# Fitting a nanobody to an Asp23/Gls24 family protein

A phenylalanine, set beside a proline in a loop, is the landmark of this binding site. The target is an Asp23/Gls24 family envelope stress response protein from Streptosporangiaceae, and the binder is a 122-residue nanobody. All structures and binding effects here are computed, and none has been tested experimentally.

Target sequence: MSGGLAGQVAERARACPQVEELSSGPFGTIATYLPGESVPGVAVRDDEIEIHVIARYGPPLPEVGTAVREAVGDLAGDRRVNVTIDDVRTHAPAAKPAKKPAKKKERRSS

Starting nanobody: QVQLQESGGGLVQAGGSLRLSCAASGNTFSIIATGWYRQAPGKERELVAGIYSSGFTIYADSVKGRFTISRDNAKNTVYLQMNSLKPEDTAVYYCAVYARRGYTPRRYPEYWGQGTQVTVSS

The predicted pose of the binder on its target:
């Protein structure tokens, strides 16, 4: 079943609350390619599964890696699970606190 | 925040070999991948080889089997061994790193070396 393992790994990794999305890696090459589709962010090799994620803002980064490894769980079999956090998705604040000019520049001439 | 020092370029005859080095200093904990890029005159800069922090390596099709990227973590140095060099490999070679920048990272090579010229004569 093509994509079974890689797809299941991706589904579990995406389900982690600490994970914003999967990432194809800085070079764009972390994926499993299947007929008619691809599974970005998961590469299954003979001795390892490599997973790249973009983490949600907040959790300490080591907890993200641990969560993903635990979520993959027994799907890995005897393969190592390598998790890399490529990026951390920040909040897009509705507005940054504008660094207003001090005193608002409403200084009145004296 | 990360400084890169390239070395190892030069002039070599076709069929020869060179080894490029890229020594990283500064906040090297943030590095998630290192790449070697090259740019020949009149051409776009292209990725030649890369190594992820996991140790997984990638290569451009034009260099597979001839170039090997490797890393010495104790020295924070990434190497590009270039064998069976061809005149088409003539270019300025650049080391670049992708770094995680805390909670607001950017996903492009943030730090680049100065470039080292590789010239392969016929």
């Amino acid at each position: 079943m093509s994509g079974g393992l890689a797809g299941q790994v991706a589904e579990r990794a995406r389900a982690c609350p600490q994970v914003e999305e999967l990432s194809s890696g800085p070079f764009g090459t972390i994926a499993t390619y299947l007929p008619g589709e691809s599974v970005p962010g998961v590469a299954v090799r003979d001795d390892e599964i490599e997973i790249h994620v973009i983490a949600r803002y907040g959790p300490p980064l080591p907890e993200v890696g641990t969560a993903v490894r635990e979520a993959v769980g027994d799907l890995a079999g005897d393969r190592r699970v390598n998790v890399t956090i490529d990026d951390v998705r920040t909040h897009a604040p509705a507005a940054k606190p504008a660094k207003k000019p001090a005193k608002k520049k409403e200084r009145r001439s004296s | 925040q990360v400084q890169l020092q390239e070395s190892g370029g030069g002039l070599v005859q076709a069929g020869g070999s060179l080894r490029l080095s890229c020594a990283a200093s500064g906040n090297t904990f943030s590095i998630i991948a290192t790449g070697w890029y090259r740019q020949a005159p009149g051409k776009e800069r292209e990725l030649v080889a890369g190594i992820y922090s996991s140790g997984f390596t990638i290569y451009a099709d034009s260099v597979k089997g001839r170039f090997t990227i490797s890393r010495d973590n104790a020295k924070n140095t990434v190497y590009l061994q270039m064998n069976s060099l061809k005149p088409e490999d003539t270019a300025v070679y650049y080391c670049a790193v992708y770094a995680r920048r805390g909670y607001t990272p950017r996903r492009y090579p943030e730090y680049w070396g100065q470039g080292t010229q590789v010239t392969v004569s016929s």

Numbering is sequential along each chain and follows no antibody scheme. Target residues are labelled as such; all others are the nanobody's. Each variant is made from and compared with the parent sequence, the best design so far.

## The target loop and nearby strands

Variant 1 is Ile51Gln + Tyr52Gly, in CDR2. Ile51 only grazes target Phe27. Tyr52 lies against target Gly25, Pro26, Phe27, Ile30 and His52, and hydrogen-bonds to the target's Thr29 and Phe27 backbone. Does this variant improve binding?

Result: No, a regression is predicted, and no reliable pose emerges. Glycine probably leaves a gap where the ring sat, though Gln51 may contribute.

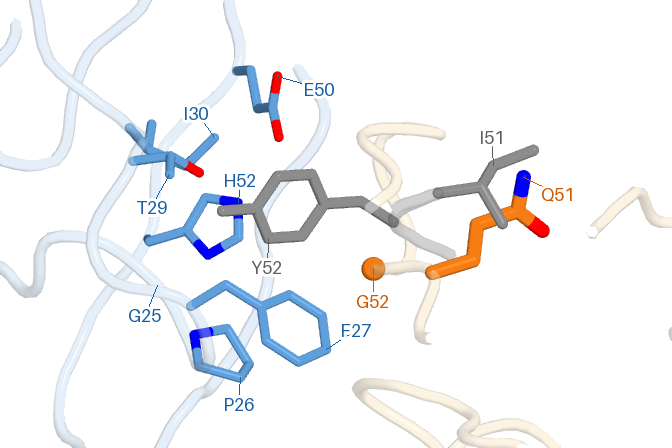
Ile51Gln + Tyr52Gly near target Pro26, Phe27 and Thr29, with old side chains gray, new ones orange and target residues blue. Dashes in these pictures mark polar contacts in a single prediction; the text goes by what most predictions agree on, which may be fewer bonds.

Variant 2 is Ile32Leu + Tyr98Phe. In CDR1, Ile32 contacts target Pro26, Thr84 and Asp86. In CDR3, Tyr98 meets target Pro26 and Phe27 and hydrogen-bonds to that proline's backbone. Is the pair likely to hurt the interaction?

Result: No, predicted binding stays about the same, and the parent is kept. Leu32 only brushes target Pro26, Thr84 and Ile85. Phe98 keeps the ring contacts without the hydrogen bond, suggesting that this bond is dispensable here.

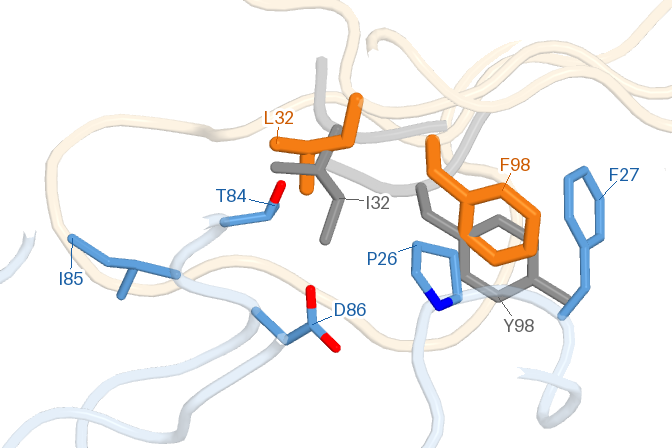
Ile32Leu + Tyr98Phe beside target Pro26, Phe27 and Thr84.

Variant 3 is Phe56Leu + Tyr103Arg. Phe56 in CDR2 rests against target Ile30 and Arg45, and Tyr103 in CDR3 against target Tyr57 and Val88. Is this predicted to be the better binder?

Result: No, it is predicted worse, and its placement is uncertain. Losing either aromatic face could cost useful packing.

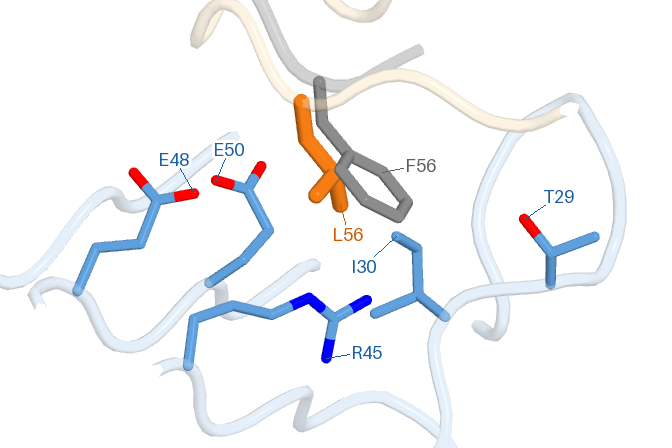
Phe56Leu near target Ile30 and Arg45.

Variant 4 is Tyr52Gly + Ile58Leu. Tyr52 spreads across the target loop, where Ile58 touches target Phe27 and Thr29. What is this likely to do to binding?

Result: It is predicted to diminish it, leaving no dependable pose. The glycine shared with variant 1 is a plausible cause, although it is never tested alone.

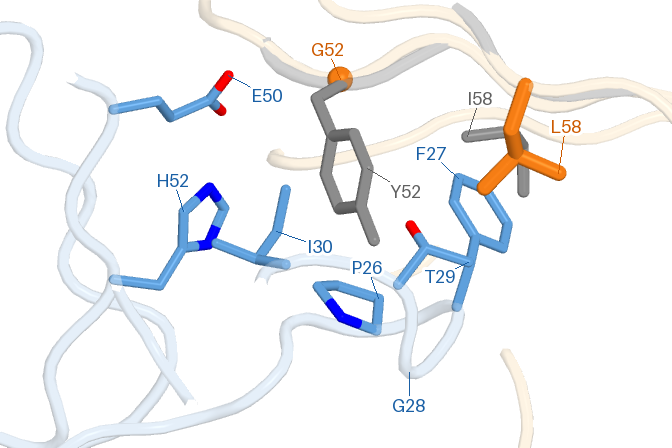
Tyr52Gly + Ile58Leu laid onto the parent's pose, near target Phe27 and Thr29.

Variant 5 is Phe56Tyr + Tyr98Met. Phe56 adjoins target Ile30 and Arg45, while Tyr98 meets target Pro26 and Phe27. Does it represent an improvement?

Result: No, the modelled outcome is a regression, with no clear binding mode. Flexible methionine may replace a flat ring poorly, or the added hydroxyl at 56 may fit badly.

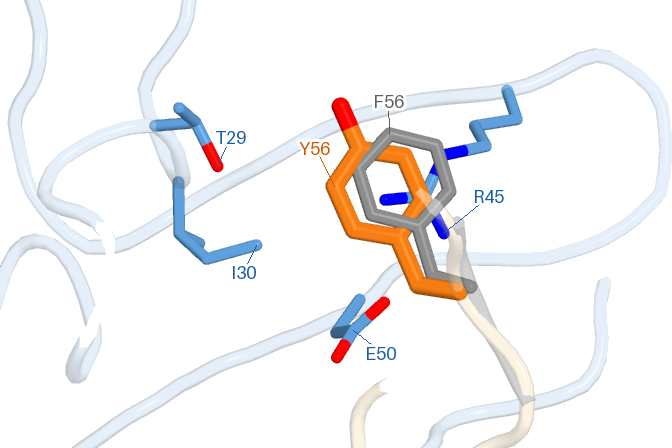
Phe56Tyr overlaid on the parent's pose, beside target Ile30 and Arg45.

## Around target Pro26 and Val88

Variant 6 is Tyr98Glu + Tyr103Thr. Tyr98 sits against target Pro26 and Phe27, and Tyr103 against target Tyr57 and Val88. Is the interaction likely to suffer?

Result: Yes, weaker binding is predicted, and the new contacts are uncertain. A carboxylate beside nonpolar rings is probably costly, and threonine has much less reach than tyrosine.

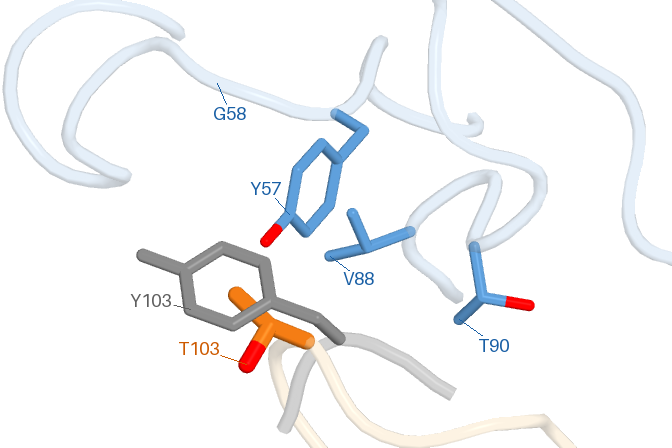
Tyr103Thr near target Tyr57 and Val88.

Variant 7 is Tyr52Thr + Tyr103Ser. Tyr52 contacts the loop around target Phe27, and Tyr103 reaches target Tyr57 and Val88. Is this expected to bind better?

Result: No, it is expected to bind worse, and it cannot be placed reliably. Both replacements keep a hydroxyl, so the loss more likely reflects missing length and surface.

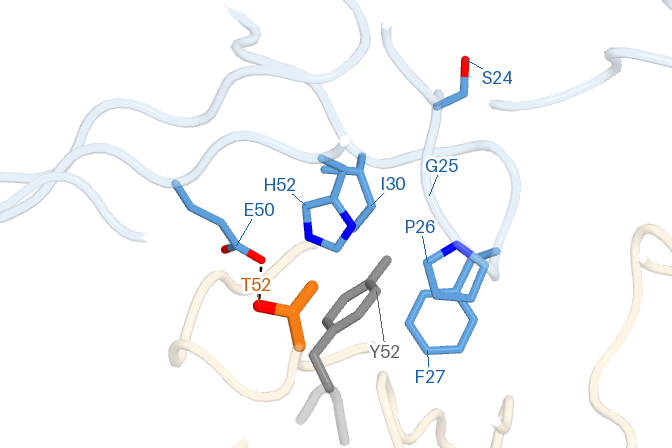
Tyr52Thr near target Pro26, Phe27 and Ile30.

Variant 8 is Tyr52Val + Tyr98Leu. Both tyrosines touch target Pro26 and Phe27 and hydrogen-bond to that loop. What happens to binding?

Result: It is predicted to weaken, with no settled pose. Both replacements are hydrophobic, which suggests that size and shape also matter at one or both positions.

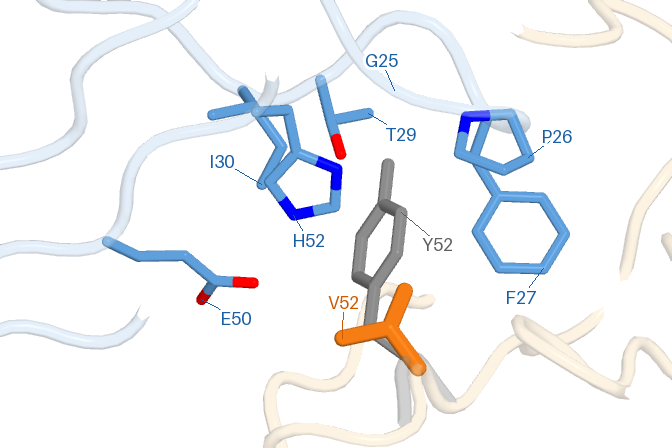
Tyr52Val superimposed on the parent's pose, near target Pro26 and Phe27.

Variant 9 is Gly50Asp + Tyr103Asp. Gly50 in CDR2 skims target Phe27, while Tyr103 leans on target Tyr57 and Val88. Is this an improvement?

Result: No, a regression is computed, and the bound geometry is unclear. Either aspartate may have to shed water against a largely nonpolar surface and gain little in return.

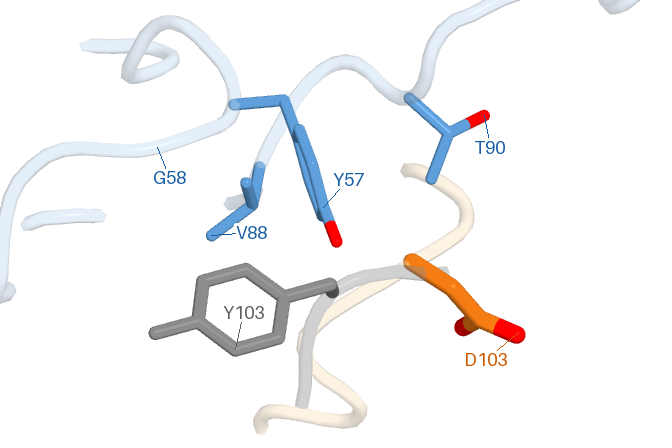
Tyr103Asp laid onto the parent's pose, near target Tyr57 and Val88.

Variant 10 is Gly102Pro + Glu110Trp, both in CDR3. Gly102 lightly touches target Val88, and Glu110 has no consistent target contact. Are these mutations likely to hurt?

Result: No, they are predicted to help greatly, and this becomes the parent sequence. Pro102 rests against target Val88, and Trp110 against target Pro26 and Phe27. Meanwhile, Ile58 loses target Thr29, and Tyr98 loses target Phe27 and its hydrogen bond to target Pro26. The broad indole plausibly buries more of the loop while proline steadies CDR3, but their contributions cannot be separated.

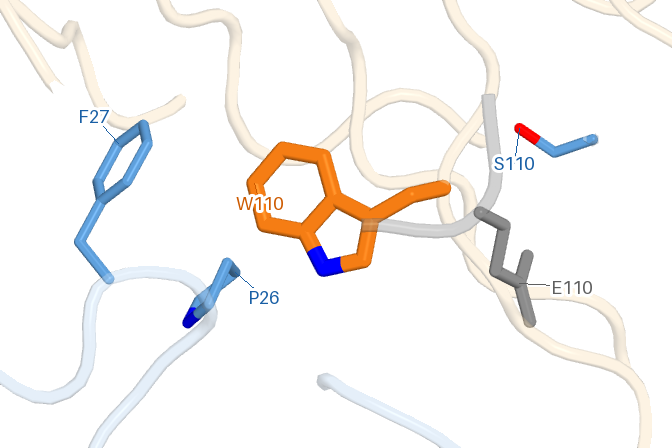
Glu110Trp beside target Pro26 and Phe27.

Variant 11 is Gly35Thr + Ser53Leu. Gly35 in CDR1 makes marginal contact with target Phe27, as Ser53 in CDR2 does with target Thr84. Is it predicted to outperform the new parent?

Result: No, it is predicted far worse, without a trustworthy pose. Such faint original contacts do not explain the loss, though larger side chains may lack room.

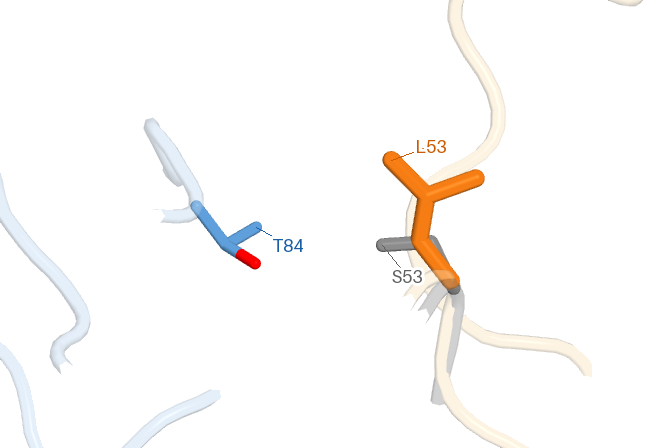
Ser53Leu overlaid on the parent's pose, beside target Thr84.

Variant 12 is Thr34Met + Tyr52Thr. Thr34 in CDR1 grazes target Phe27. Tyr52 still covers the loop and hydrogen-bonds to target Thr29. What is the likely effect?

Result: Predicted binding falls sharply, and no firm pose emerges. As in variant 7, threonine may be too short at 52, while Met34 could add crowding.

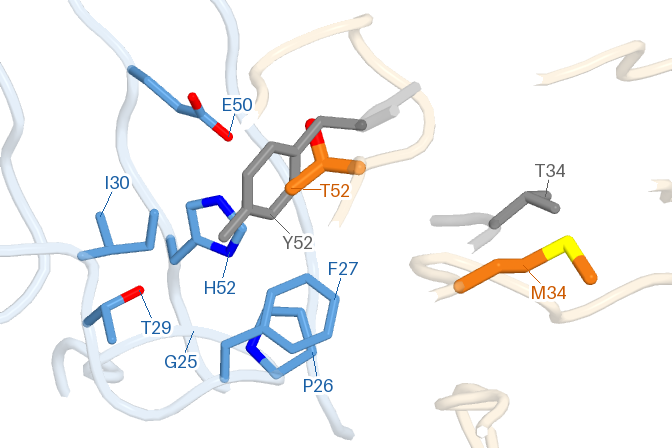
Thr34Met + Tyr52Thr near target Pro26, Phe27 and Thr29.

## Acidic residues and the loop beside them

Variant 13 is Ile32Gln + Tyr98Phe. Ile32 touches target Pro26, Thr84 and Asp86. In this parent, Tyr98 contacts target Pro26 and hydrogen-bonds to the backbone of target Asp86. Does binding improve?

Result: No, a large regression is predicted, with unresolved contacts. Phe98 is tolerated in variant 2, which casts suspicion on polar Gln32. However, the Tyr98 hydroxyl now has a different partner and may matter more.

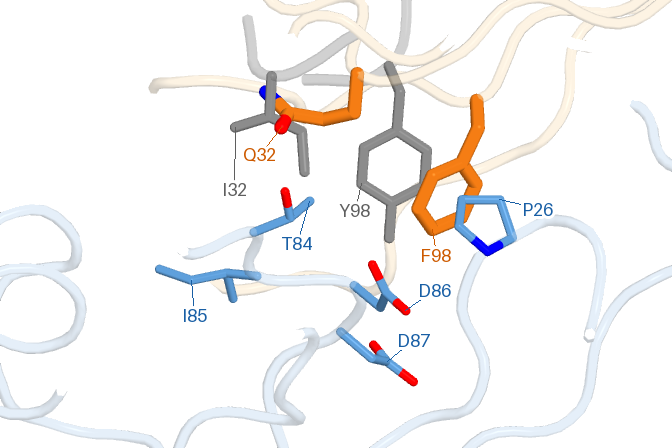
Ile32Gln + Tyr98Phe near target Pro26, Thr84 and Asp86.

Variant 14 is Tyr52Asp + Tyr103Trp. Tyr52 lies along target Pro26, Phe27 and their neighbours, while Tyr103 meets target Tyr57. Would this harm the interaction?

Result: Yes, severe harm is predicted, and no convincing pose is found. Short, charged aspartate probably suits the loop's nonpolar face poorly, and the bulk of Trp103 could also interfere.

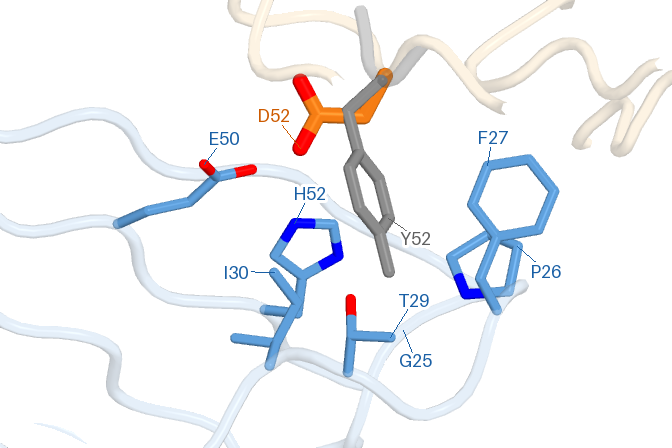
Tyr52Asp superimposed on the parent's pose, near target Pro26, Phe27 and Glu50.

Variant 15 is Ser54Val + Arg100Ile. Ser54 in CDR2 hydrogen-bonds to target Glu50 and touches target Asn82. Arg100 in CDR3 contacts target Leu61, Ile85, Asp86 and Asp87, and hydrogen-bonds to that isoleucine's backbone. Is this the better predicted binder?

Result: No, it is predicted much worse, with an uncertain orientation. Neither new side chain can hydrogen-bond, and removing a positive charge near the target's aspartates may add to the cost.

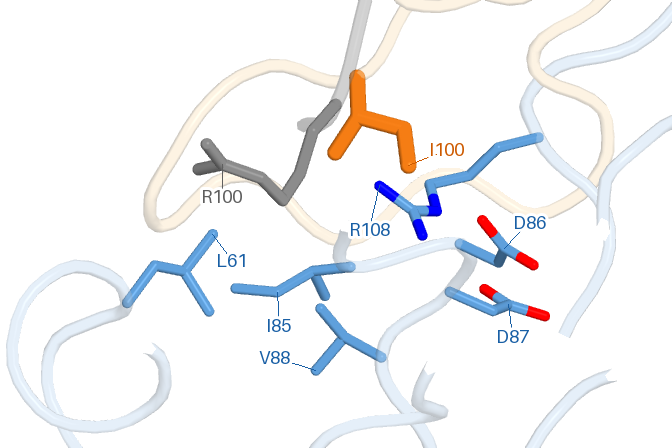
Arg100Ile near target Leu61, Ile85, Asp86 and Asp87.

Variant 16 is Ala33Phe + Arg101Lys. Ala33 in CDR1 nestles against target Pro26 and Phe27, and Arg101 just reaches target Asp87. How is binding likely to respond?

Result: It is predicted to drop steeply, with no well-defined complex. A phenyl ring may not fit where a methyl already meets the target, although lysine cannot be cleared simply because it keeps the charge.

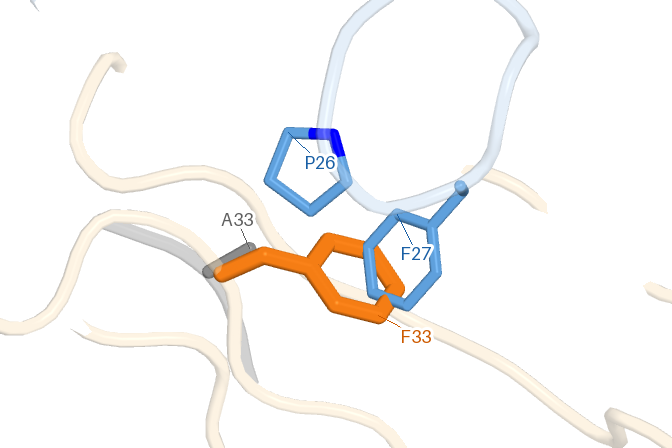
Ala33Phe laid onto the parent's pose, beside target Pro26 and Phe27.

Variant 17 is Ser54Phe + Tyr111Glu. Ser54 engages target Glu50 and Asn82, whereas Tyr111 in CDR3 has no persistent target contact. Does this represent an improvement?

Result: No, a large regression is computed, and the pose is unreliable. As in variant 15, losing the serine hydroxyl may matter. Glu111 could also act indirectly by altering CDR3's shape.

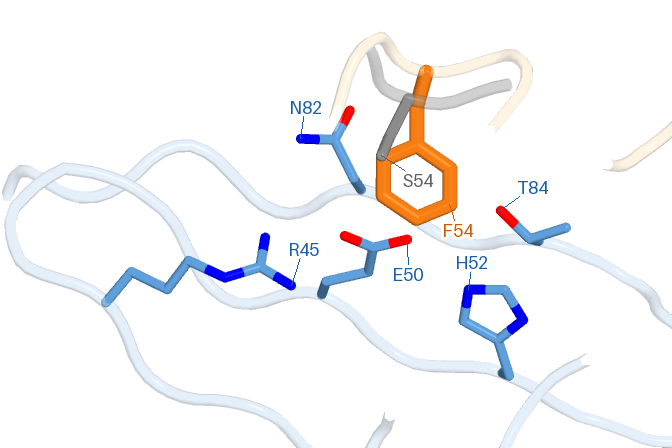
Ser54Phe overlaid on the parent's pose, near target Glu50, His52 and Asn82.

Variant 18 is Tyr52Leu + Pro102Met. Tyr52 contacts target Gly25, Pro26, Phe27, Ile30 and His52 and hydrogen-bonds to target Thr29. Pro102 touches target Val88. Is this likely to hurt the interaction?

Result: No, it is predicted to help, and this becomes the parent sequence. Leu52 keeps only target Pro26 and Phe27, and Met102 stays against target Val88. Elsewhere, Ile58 regains target Thr29, and Arg101 settles against target Asp87 to form a salt bridge. Leucine may have the nonpolar reach that glycine, threonine, valine and aspartate lack, while replacing proline may let Arg101 reposition. Neither mutation can be credited alone.

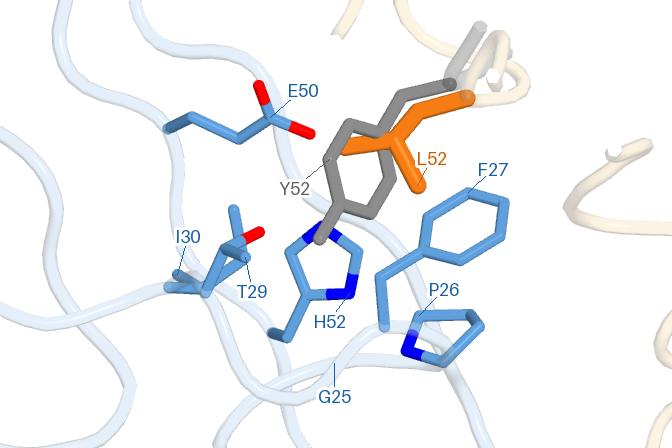
Tyr52Leu beside target Pro26, Phe27 and Thr29.

Variant 19 is Thr34Phe + Gly35Met. Both original residues make only glancing contact with target Phe27. What is this likely to do to binding?

Result: It is predicted to diminish it greatly, and no credible pose remains. As in variants 11 and 12, added bulk here may crowd the target loop or disturb the nanobody's fold.

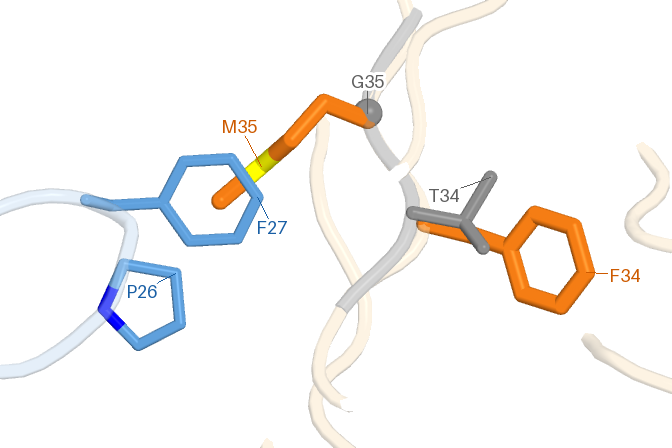
Thr34Phe + Gly35Met superimposed on the parent's pose, near target Pro26 and Phe27.

## The whole interface

The best design is variant 18, which carries Tyr52Leu + Gly102Met + Glu110Trp relative to the start. It is predicted to bind far better than the starting nanobody, with moderate confidence in the modelled interface.

Final nanobody: QVQLQESGGGLVQAGGSLRLSCAASGNTFSIIATGWYRQAPGKERELVAGILSSGFTIYADSVKGRFTISRDNAKNTVYLQMNSLKPEDTAVYYCAVYARRMYTPRRYPWYWGQGTQVTVSS

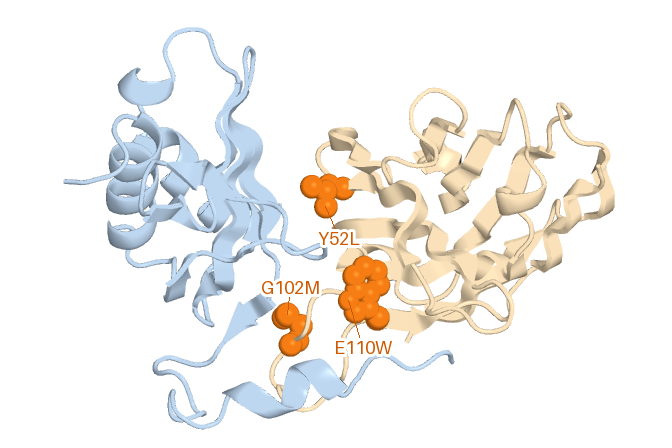
The final complex, with the target pale blue, the nanobody pale orange and the side chains that differ from the start as orange spheres.

The predictions favor a nonpolar cradle for target Pro26 and Phe27. Ala33, Leu52 and Trp110 touch both, Ile32 and Tyr98 meet the proline, and Ile58 and framework Leu47 meet the phenylalanine. Position 52 appears to need a sizeable hydrophobic surface, though not necessarily a ring. Position 98 fares best when aromatic, and position 32 when aliphatic.

Along the target's strands, the predictions favor polar partners: Ser54 for target Glu50, Arg100 for the backbone of target Ile85, and Arg101 for target Asp87. Arg101 also makes a backbone hydrogen bond with target Val88, although it lies near the like charge of target Arg89. Further packing comes from nonpolar Met102 against target Val88, and from the rings of Phe56 and Tyr103 against target Arg45 and Tyr57, respectively.

Because all mutations come in pairs, these preferences are inferences. With that caution, the predictions favor keeping positions 33 to 35, 53 and 54 small, preserving the hydrogen-bonding side chains at 54 and 100, and avoiding short or acidic replacements at 52, 98 and 103.